# Antibody variants against a Bacillus cereus group thioredoxin

The target is a thiol reductase thioredoxin from the Bacillus cereus group.

Target sequence: MIILLCIAIFIEKKQDRIAEKDYYSNTISFSDLRKNIGDKKEQIVYFYQTSCIHCKKVSPIIVPLAKKLGIDMKVINIENVDSVWDEYNIVGTPTIIHFKDGKEKGRISGENSSREFKKWFAQIKVK

Starting antibody Fv, numbered sequentially along each chain: VH: QVQLVQSGAEVKKPGASVKVSCKASGYSVDSYNIHWVRQAPGQGLEWMGRINRLLNLKKYAPRLQDRVTMTRDTSTSTVYMELSSLRSEDTAVYYCARIRRRSPDSYWGQGTTVTVSS VL: DVVMTQSPLSLPVTLGQPASISCKSSQSVRFWDGDNYLHWFQQRPGQSPRRLIYKASNRDSGVPDRFSGSGSGTDFTLKISRVEAEDVGVYYCMQAMHEPYTFGQGTRLEIK

Folding the sequences together gives this model.
């Protein structure tokens, strides 16, 4: 009983470290994001939480997809940072927001199919 | 403790503009939205829009977007709501508010009465 | 726009008795992670609105525990277990899931 629980906890922690390495390495700080918006730089930002079950499903889809399309999608962990949720009007994670010209141009939230994410990213490249 | 203090009552003629201020006392470096909500006499509440206090990111209610402008002055912790082309149906109390969707506690200004009459 | 419908619109209550207010939305205000972005506000006579409940069931600081919220998706209820004289005012539900944010018509609570 105790040994099986310890093994389960160890496996979970290892999986979290692998996910962080694979999907969450292209980070941006809150201060840099605010600065880039103020400077009117184009930003494509993936807001996530480490504990977010839906993020764990979506990240293997959208992170490789953004790389394949040549989109520099920054990631930012908003777990336990309530001010950021209100700041960007985020109601849940995963959420990807496109900023351009100091404005939000669009967003996509929640679990979506690979086809829906491809369509959304294609719209970003035209905009 | 954050407190929202609004500018005083205004009387305007149809076709004029009004600019209402909302100052946060207890200055905070945190970035958050200020919402504007109005209430016509004897009526319910209408959301007008929001502005982020630090980033100048904004959203207006579609019904008002052609007449409302929200601005801010970060150095004084003040946001502004300007409503143009005033009509008698714009007579209302105008509130600013910090409404937190996921966390406890929201704060409301005392309200600013705007009367539009010829 | 999401239409928020409250009932009743007028609610006379005897002091010490319970009160219940219904709020229904024309679209779901539940996010897929389970949170319901539905808030309840109280406006006492001559005062600014005050939030009582956020995310359907969570009380703001200083709100008495006689106030409780429940519901999910499109159907929500505010309950007052024992009405006190200070509870007189108008109660509004508001959804914060879809912009523009929208309020119910209000429920005027009065003491019989």
């Amino acid at each position: 009983m105790i040994i099986l629980l310890c093994i389960a906890i160890f496996i979970e922690k290892k999986q979290d470290r692998i996910a962080e390495k694979d999907y969450y390495s292209n980070t941006i700080s809150f201060s840099d994001l605010r600065k880039n918006i103020g400077d009117k730089k184009e930003q494509i930002v993936y807001f996530y939480q480490t504990s977010c079950i839906h993020c764990k499903k979506v990240s293997p889809i959208i992170v490789p997809l953004a790389k394949k399309l040549g989109i520099d999608m920054k990631v930012i962990n908003i777990e336990n940072v309530d001010s950021v949720w209100d700041e960007y009007n985020i109601v849940g994670t995963p959420t990807i927001i496109h900023f351009k010209d100091g404005k939000e141009k669009g967003r996509i939230s929640g679990e979506n199919s690979s086809r829906e994410f491809k369509k959304w990213f294609a719209q970003i490249k035209v905009k | 403790q954050v407190q929202l203090v609004q500018s005083g009552a205004e009387v305007k003629k149809p076709g004029a503009s009004v600019k209402v201020s909302c100052k946060a006392s207890g200055y905070s470096v945190d970035s958050y939205n200020i919402h504007w909500v109005r209430q016509a006499p004897g009526q319910g509440l209408e959301w007008m829009g929001r502005i982020n206090r630090l980033l100048n990111l904004k959203k207006y209610a579609p019904r008002l977007q052609d007449r409302v402008t929200m601005t801010r002055d970060t150095s004084t912790s003040t946001v502004y709501m300007e409503l143009s082309s005033l009509r008698s149906e714009d007579t209302a109390v105008y509130y600013c508010a910090r409404i937190r969707r996921r966390s406890p506690d929201s704060y409301w200004g005392q309200g600013t009465t705007v009367t539009v009459s010829s | 726009d999401v239409v928020m419908t409250q009932s009743p619109l007028s609610l006379p209550v005897t002091l010490g008795q319970p009160a219940s207010i219904s709020c229904k939305s024309s679209q779901s205000v539940r996010f897929w992670d389970g949170d319901n972005y539905l808030h309840w506000f109280q406006q006492r006579p001559g005062q600014s609105p005050r939030r009582l409940i956020y995310k359907a069931s969570n009380r703001d600081s200083g709100v008495p525990d006689r106030f409780s919220g429940s519901g999910s998706g499109t159907d929500f209820t505010l309950k007052i277990s024992r009405v006190e004289a200070e509870d007189v005012g108008v109660y509004y539900c508001m959804q914060a899931m879809h912009e523009p944010y929208t309020f119910g018509q209000g429920t005027r609570l009065e003491i019989k």

All structures and effects on binding here are computed from a model's assessment of the interface, not measured.

## Round 1

Heavy Arg50→Leu replaces a CDR-H2 arginine that rests against target Asn89. The edit is predicted to weaken binding sharply, and the antibody can no longer be placed reliably. A short, nonpolar leucine is probably a poor substitute for a long, charged side chain beside this polar loop residue.

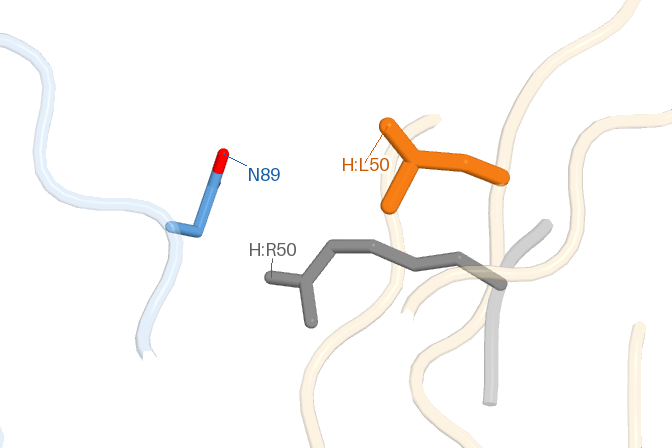
Heavy Arg50→Leu near target Asn89, with the old side chain gray, the new one orange and the target blue. In every panel, a dashed line is a polar contact in that particular model; a bond that most other predictions lack is treated as absent in the text.

## Round 2

Heavy Asn33→Arg/Arg100→Thr changes a CDR-H1 asparagine that hydrogen-bonds to the backbone of target Asp86 and a CDR-H3 arginine that grazes target Asp82 and Asp86. The modelled interaction gets much weaker, with no dependable geometry. Crowding at heavy 33 or lost charge at heavy 100 could be responsible.

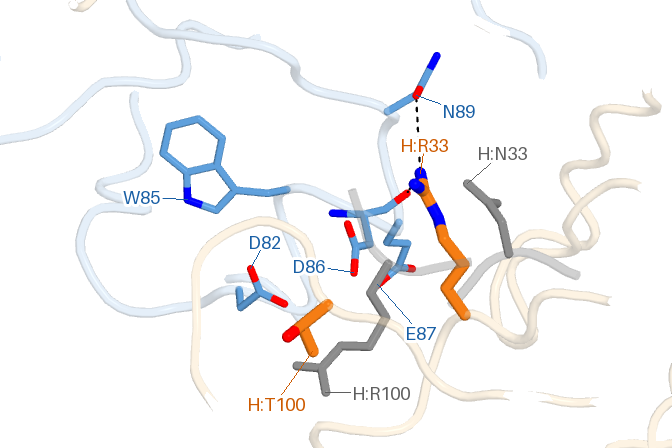
Heavy Asn33→Arg/Arg100→Thr with target Asp82, Asp86 and nearby residues.

## Round 3

In light Tyr37→Ile/Glu99→Asn, the original CDR-L1 tyrosine lies against target Val91 and hydrogen-bonds to its backbone, while the CDR-L3 glutamate brushes target Asn89. The pair is predicted to diminish binding greatly and leaves the arrangement of the complex uncertain. Isoleucine lacks tyrosine's hydroxyl, but either edit may account for the loss.

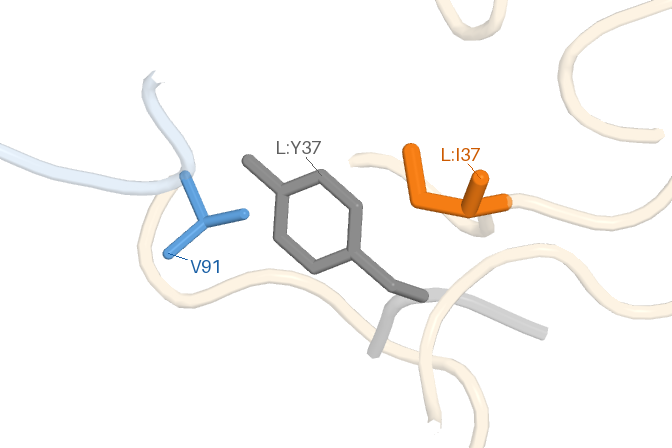
Light Tyr37→Ile beside target Val91.

## Round 4

Light Tyr101→Trp enlarges a CDR-L3 ring in marginal contact with target Asn89. This is predicted to strengthen binding, and the variant becomes the running best.

The tryptophan makes no lasting target contact. Elsewhere, heavy Arg53 meets target Glu87 and the like-charged Arg34, while heavy Ser31 leaves target Glu87 and heavy Leu55 leaves target Arg34. The benefit may be indirect, perhaps through a shift in how the heavy and light domains sit together.

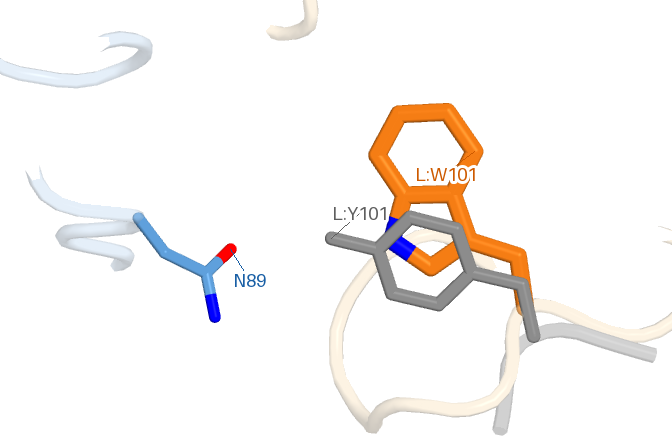
Light Tyr101→Trp near target Asn89.

## Round 5

Light Glu99→Asn now comes alone, at a glutamate that hydrogen-bonds to target Asn89 in the running best. The modelled interaction becomes far weaker, and no trustworthy placement emerges. Asparagine is shorter and neutral, so the reach or charge of glutamate probably matters.

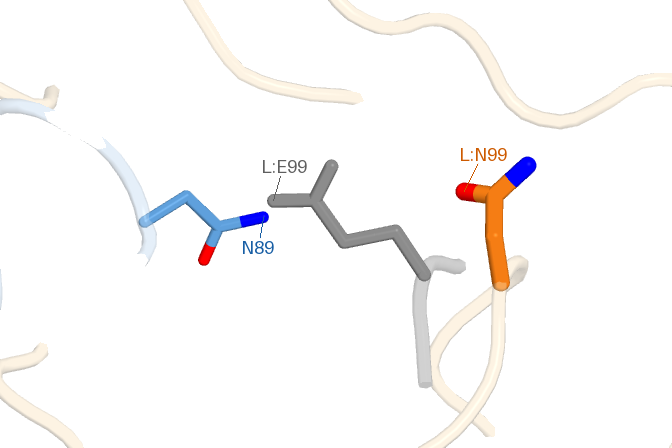
Light Glu99→Asn near target Asn89.

## Round 6

Heavy Arg101→Gly removes a CDR-H3 side chain. The arginine forms a salt bridge with target Asp86 and hydrogen-bonds to target Asn89 and the backbone of Trp85 and Ile90. Its removal is predicted to diminish binding severely.

Glycine holds no steady contact, and gains elsewhere, such as heavy Tyr32 against target Ser83, do not compensate. Losing the side chain likely leaves a gap and loosens the loop.

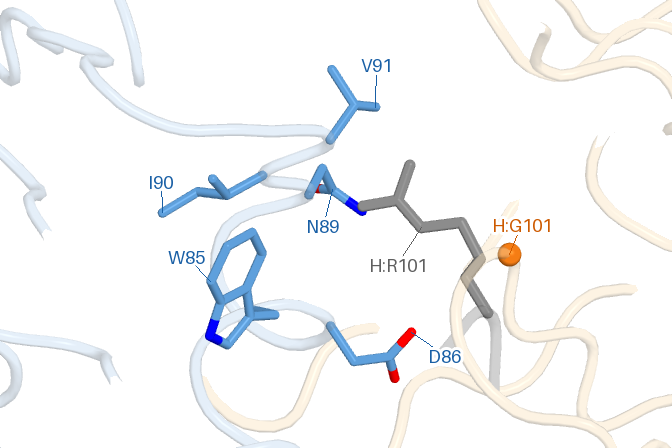
Heavy Arg101→Gly with target Trp85, Asp86, Asn89, Ile90 and Val91.

## Round 7

Heavy Asn52→Asp/light Glu99→Ile alters residues that hydrogen-bond to the backbone of target Glu87 and to target Asn89, respectively. Together they are predicted to weaken binding greatly, and the new contacts cannot be assigned. Aspartate may be repelled by this acidic stretch, and isoleucine cannot make a side-chain hydrogen bond, but the effects are not separable.

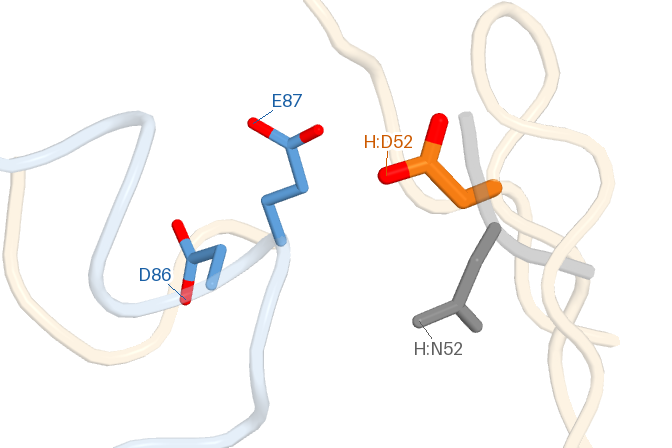
Heavy Asn52→Asp, overlaid on the earlier design's pose, near target Asp86 and Glu87.

## Round 8

The edits are heavy Leu57→Ile/light Trp32→Asp. The CDR-H2 leucine sits against target Tyr88 and Phe99, and the CDR-L1 tryptophan against target His54, Gly110 and Glu111. The modelled interaction gets stronger, so both edits enter the running best.

Isoleucine contacts target Ile37 and Phe99, while aspartate retains only target His54. Heavy Asn33 gains hydrogen bonds to target Asn89 and the Glu87 backbone. Heavy Arg53 withdraws from target Arg34 and Glu87, although heavy Arg50 nears the like-charged target Arg107. The added hydrogen bonds may explain the gain, which cannot be credited to either edit alone.

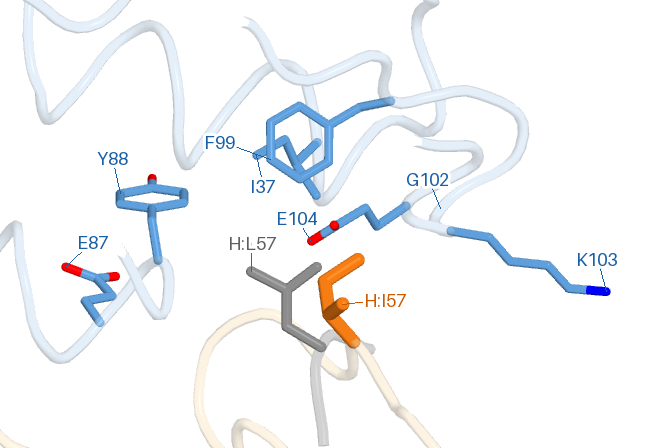
Heavy Leu57→Ile among target Ile37, Tyr88, Phe99 and their neighbours.

## Round 9

Heavy Asn56→Asp/Ile57→Leu changes an asparagine that skims target Gly102 and reverts the isoleucine lying against target Ile37 and Phe99. The combination is predicted to boost binding and is carried forward as the running best.

Heavy Asp56 forms a salt bridge with target Lys103, and heavy Leu57 nestles against target Tyr88, Phe99, Lys103 and Glu104. Heavy Arg50 gains a hydrogen bond to target Asn89, while heavy Asn33 and Asn52 lose theirs to the target Glu87 backbone. Charge pairing and a closer hydrophobic fit may both contribute.

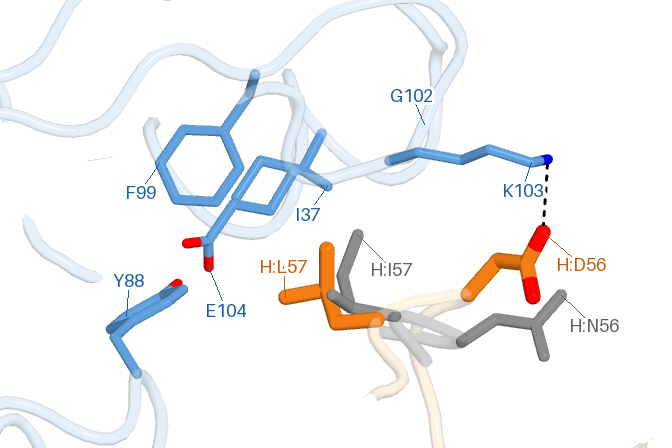
Heavy Asn56→Asp/Ile57→Leu with target Tyr88, Phe99, Lys103 and surrounding residues.

## Round 10

Next is heavy Ser31→Tyr/light Tyr37→Leu. The serine touches target Arg34 and hydrogen-bonds to target Glu87, while the light-chain tyrosine holds the target Val91 backbone. The modelled interaction is much weaker.

Heavy Tyr31 only grazes target Asp86. Light Leu37 still touches target Val91 but loses the hydrogen bond, and heavy Asn33 loses its bond to target Asn89. Missing polar contacts at either edited site could explain the drop.

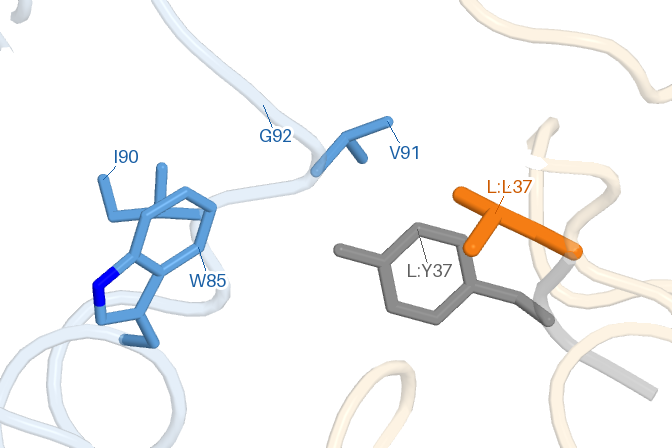
Light Tyr37→Leu with target Trp85, Ile90, Val91 and Gly92.

## Round 11

Heavy Arg101→Met replaces an arginine that now hydrogen-bonds to target Asn89, leans on it and on target Val91, and bonds through its own backbone to target Asp86. Predicted binding is essentially unchanged, and the running best keeps arginine.

Methionine preserves these contacts except the hydrogen bond to target Asn89. Set beside the glycine result, this suggests that filling the space matters more than charge.

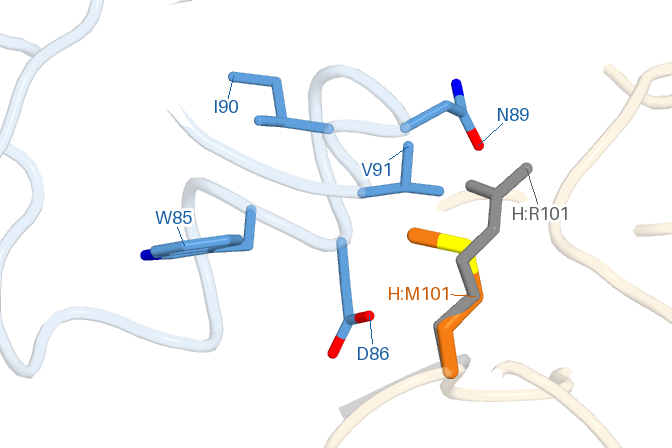
Heavy Arg101→Met with target Asp86, Asn89, Val91 and adjacent residues.

## Round 12

In heavy Arg50→Tyr/Leu57→Ile, the outgoing arginine hydrogen-bonds to target Asn89 close to target Arg107, and the leucine covers target Tyr88, Phe99, Lys103 and Glu104. These edits are predicted to weaken binding markedly.

Tyrosine keeps the hydrogen bond and removes the like-charge approach, but isoleucine only just reaches target Asn89 and Glu104. Lost hydrophobic contact is a plausible cause. However, heavy Ile57 belonged to an earlier running best, so the tyrosine or the combination may be responsible.

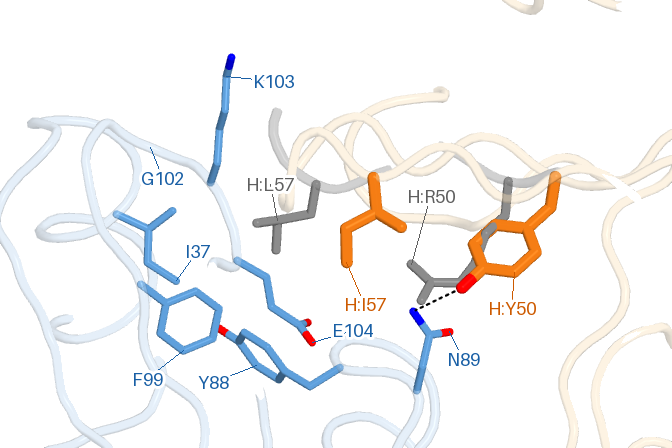
Heavy Arg50→Tyr/Leu57→Ile around target Tyr88, Asn89, Phe99 and Glu104.

## Round 13

Heavy Arg101→Leu/light Asp32→Phe swaps the arginine beside target Asp86, Asn89 and Val91 and the aspartate touching target His54. The modelled interaction stays about level, and neither edit is kept.

Leucine retains the backbone hydrogen bond to target Asp86 and contact with target Asn89, while phenylalanine meets target Gly110. Both sites appear tolerant, although opposing effects could cancel.

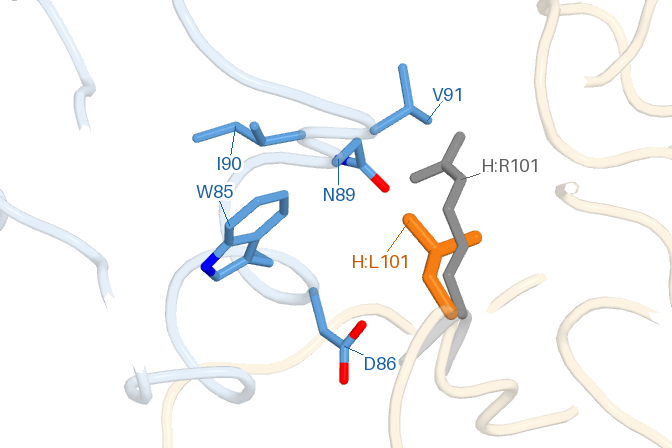
Heavy Arg101→Leu with target Trp85, Asp86, Asn89, Ile90 and Val91.

## Round 14

Light Tyr37→Trp changes the ring that lies against target Val91 and hydrogen-bonds to its backbone. Little change in binding is predicted, so the running best stands.

Tryptophan keeps both interactions and reaches target Trp85, but heavy Asn33 and Arg50 lose their hydrogen bonds to target Asn89. Another aromatic hydrogen-bond donor seems acceptable here, with gains and losses perhaps balancing.

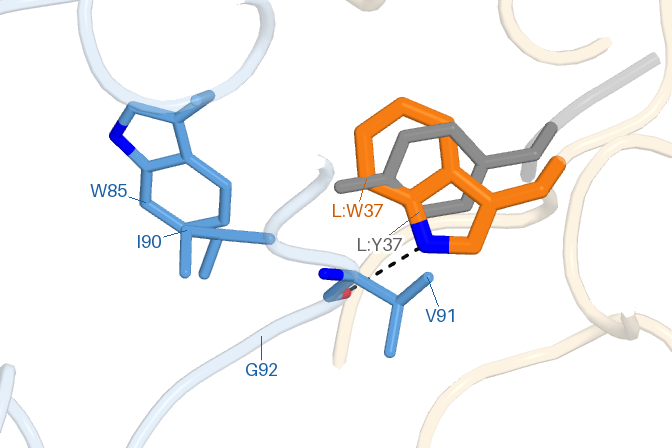
Light Tyr37→Trp with target Trp85, Ile90, Val91 and Gly92.

## The overall best and what the target wants

The best design is that of round 9: VH: QVQLVQSGAEVKKPGASVKVSCKASGYSVDSYNIHWVRQAPGQGLEWMGRINRLLDLKKYAPRLQDRVTMTRDTSTSTVYMELSSLRSEDTAVYYCARIRRRSPDSYWGQGTTVTVSS VL: DVVMTQSPLSLPVTLGQPASISCKSSQSVRFDDGDNYLHWFQQRPGQSPRRLIYKASNRDSGVPDRFSGSGSGTDFTLKISRVEAEDVGVYYCMQAMHEPWTFGQGTRLEIK

It carries heavy Asn56→Asp/light Trp32→Asp/light Tyr101→Trp. Its interface is modelled with confidence, and it is predicted to bind far more strongly than the start.

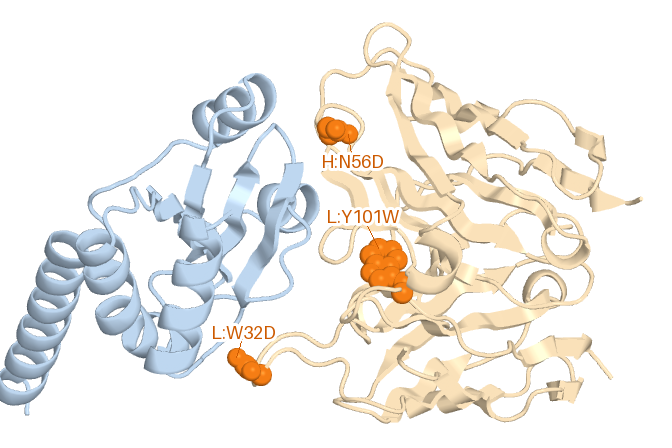
The whole final complex, with the target pale blue, the antibody pale orange and side chains that differ from the start as orange spheres.

The predictions favor polar partners along the target stretch from Asp82 to Asn89. Heavy Ser31 engages target Glu87, heavy Arg102 pairs with target Asp82, and heavy Ser103 bonds to target Asp86. Around target Asn89 they favor keeping heavy Asn33, heavy Arg50 and light Glu99, with single edits supporting the latter two. Heavy 101 appears to need a substantial side chain, charged or not.

On the flanks, they favor an aromatic hydrogen-bond donor at light 37 for target Val91, and heavy Asp56 together with Leu57 for target Lys103 and the Tyr88 and Phe99 patch. Tryptophan is preferred to tyrosine at light 101, apparently indirectly, while light 32 seems more permissive.

The predictions argue against glycine at heavy 101, leucine at heavy 50 and asparagine at light 99. Aliphatic residues at light 37 and bulky ones at heavy 31 or 33 also look unfavorable, though that evidence comes only from paired edits.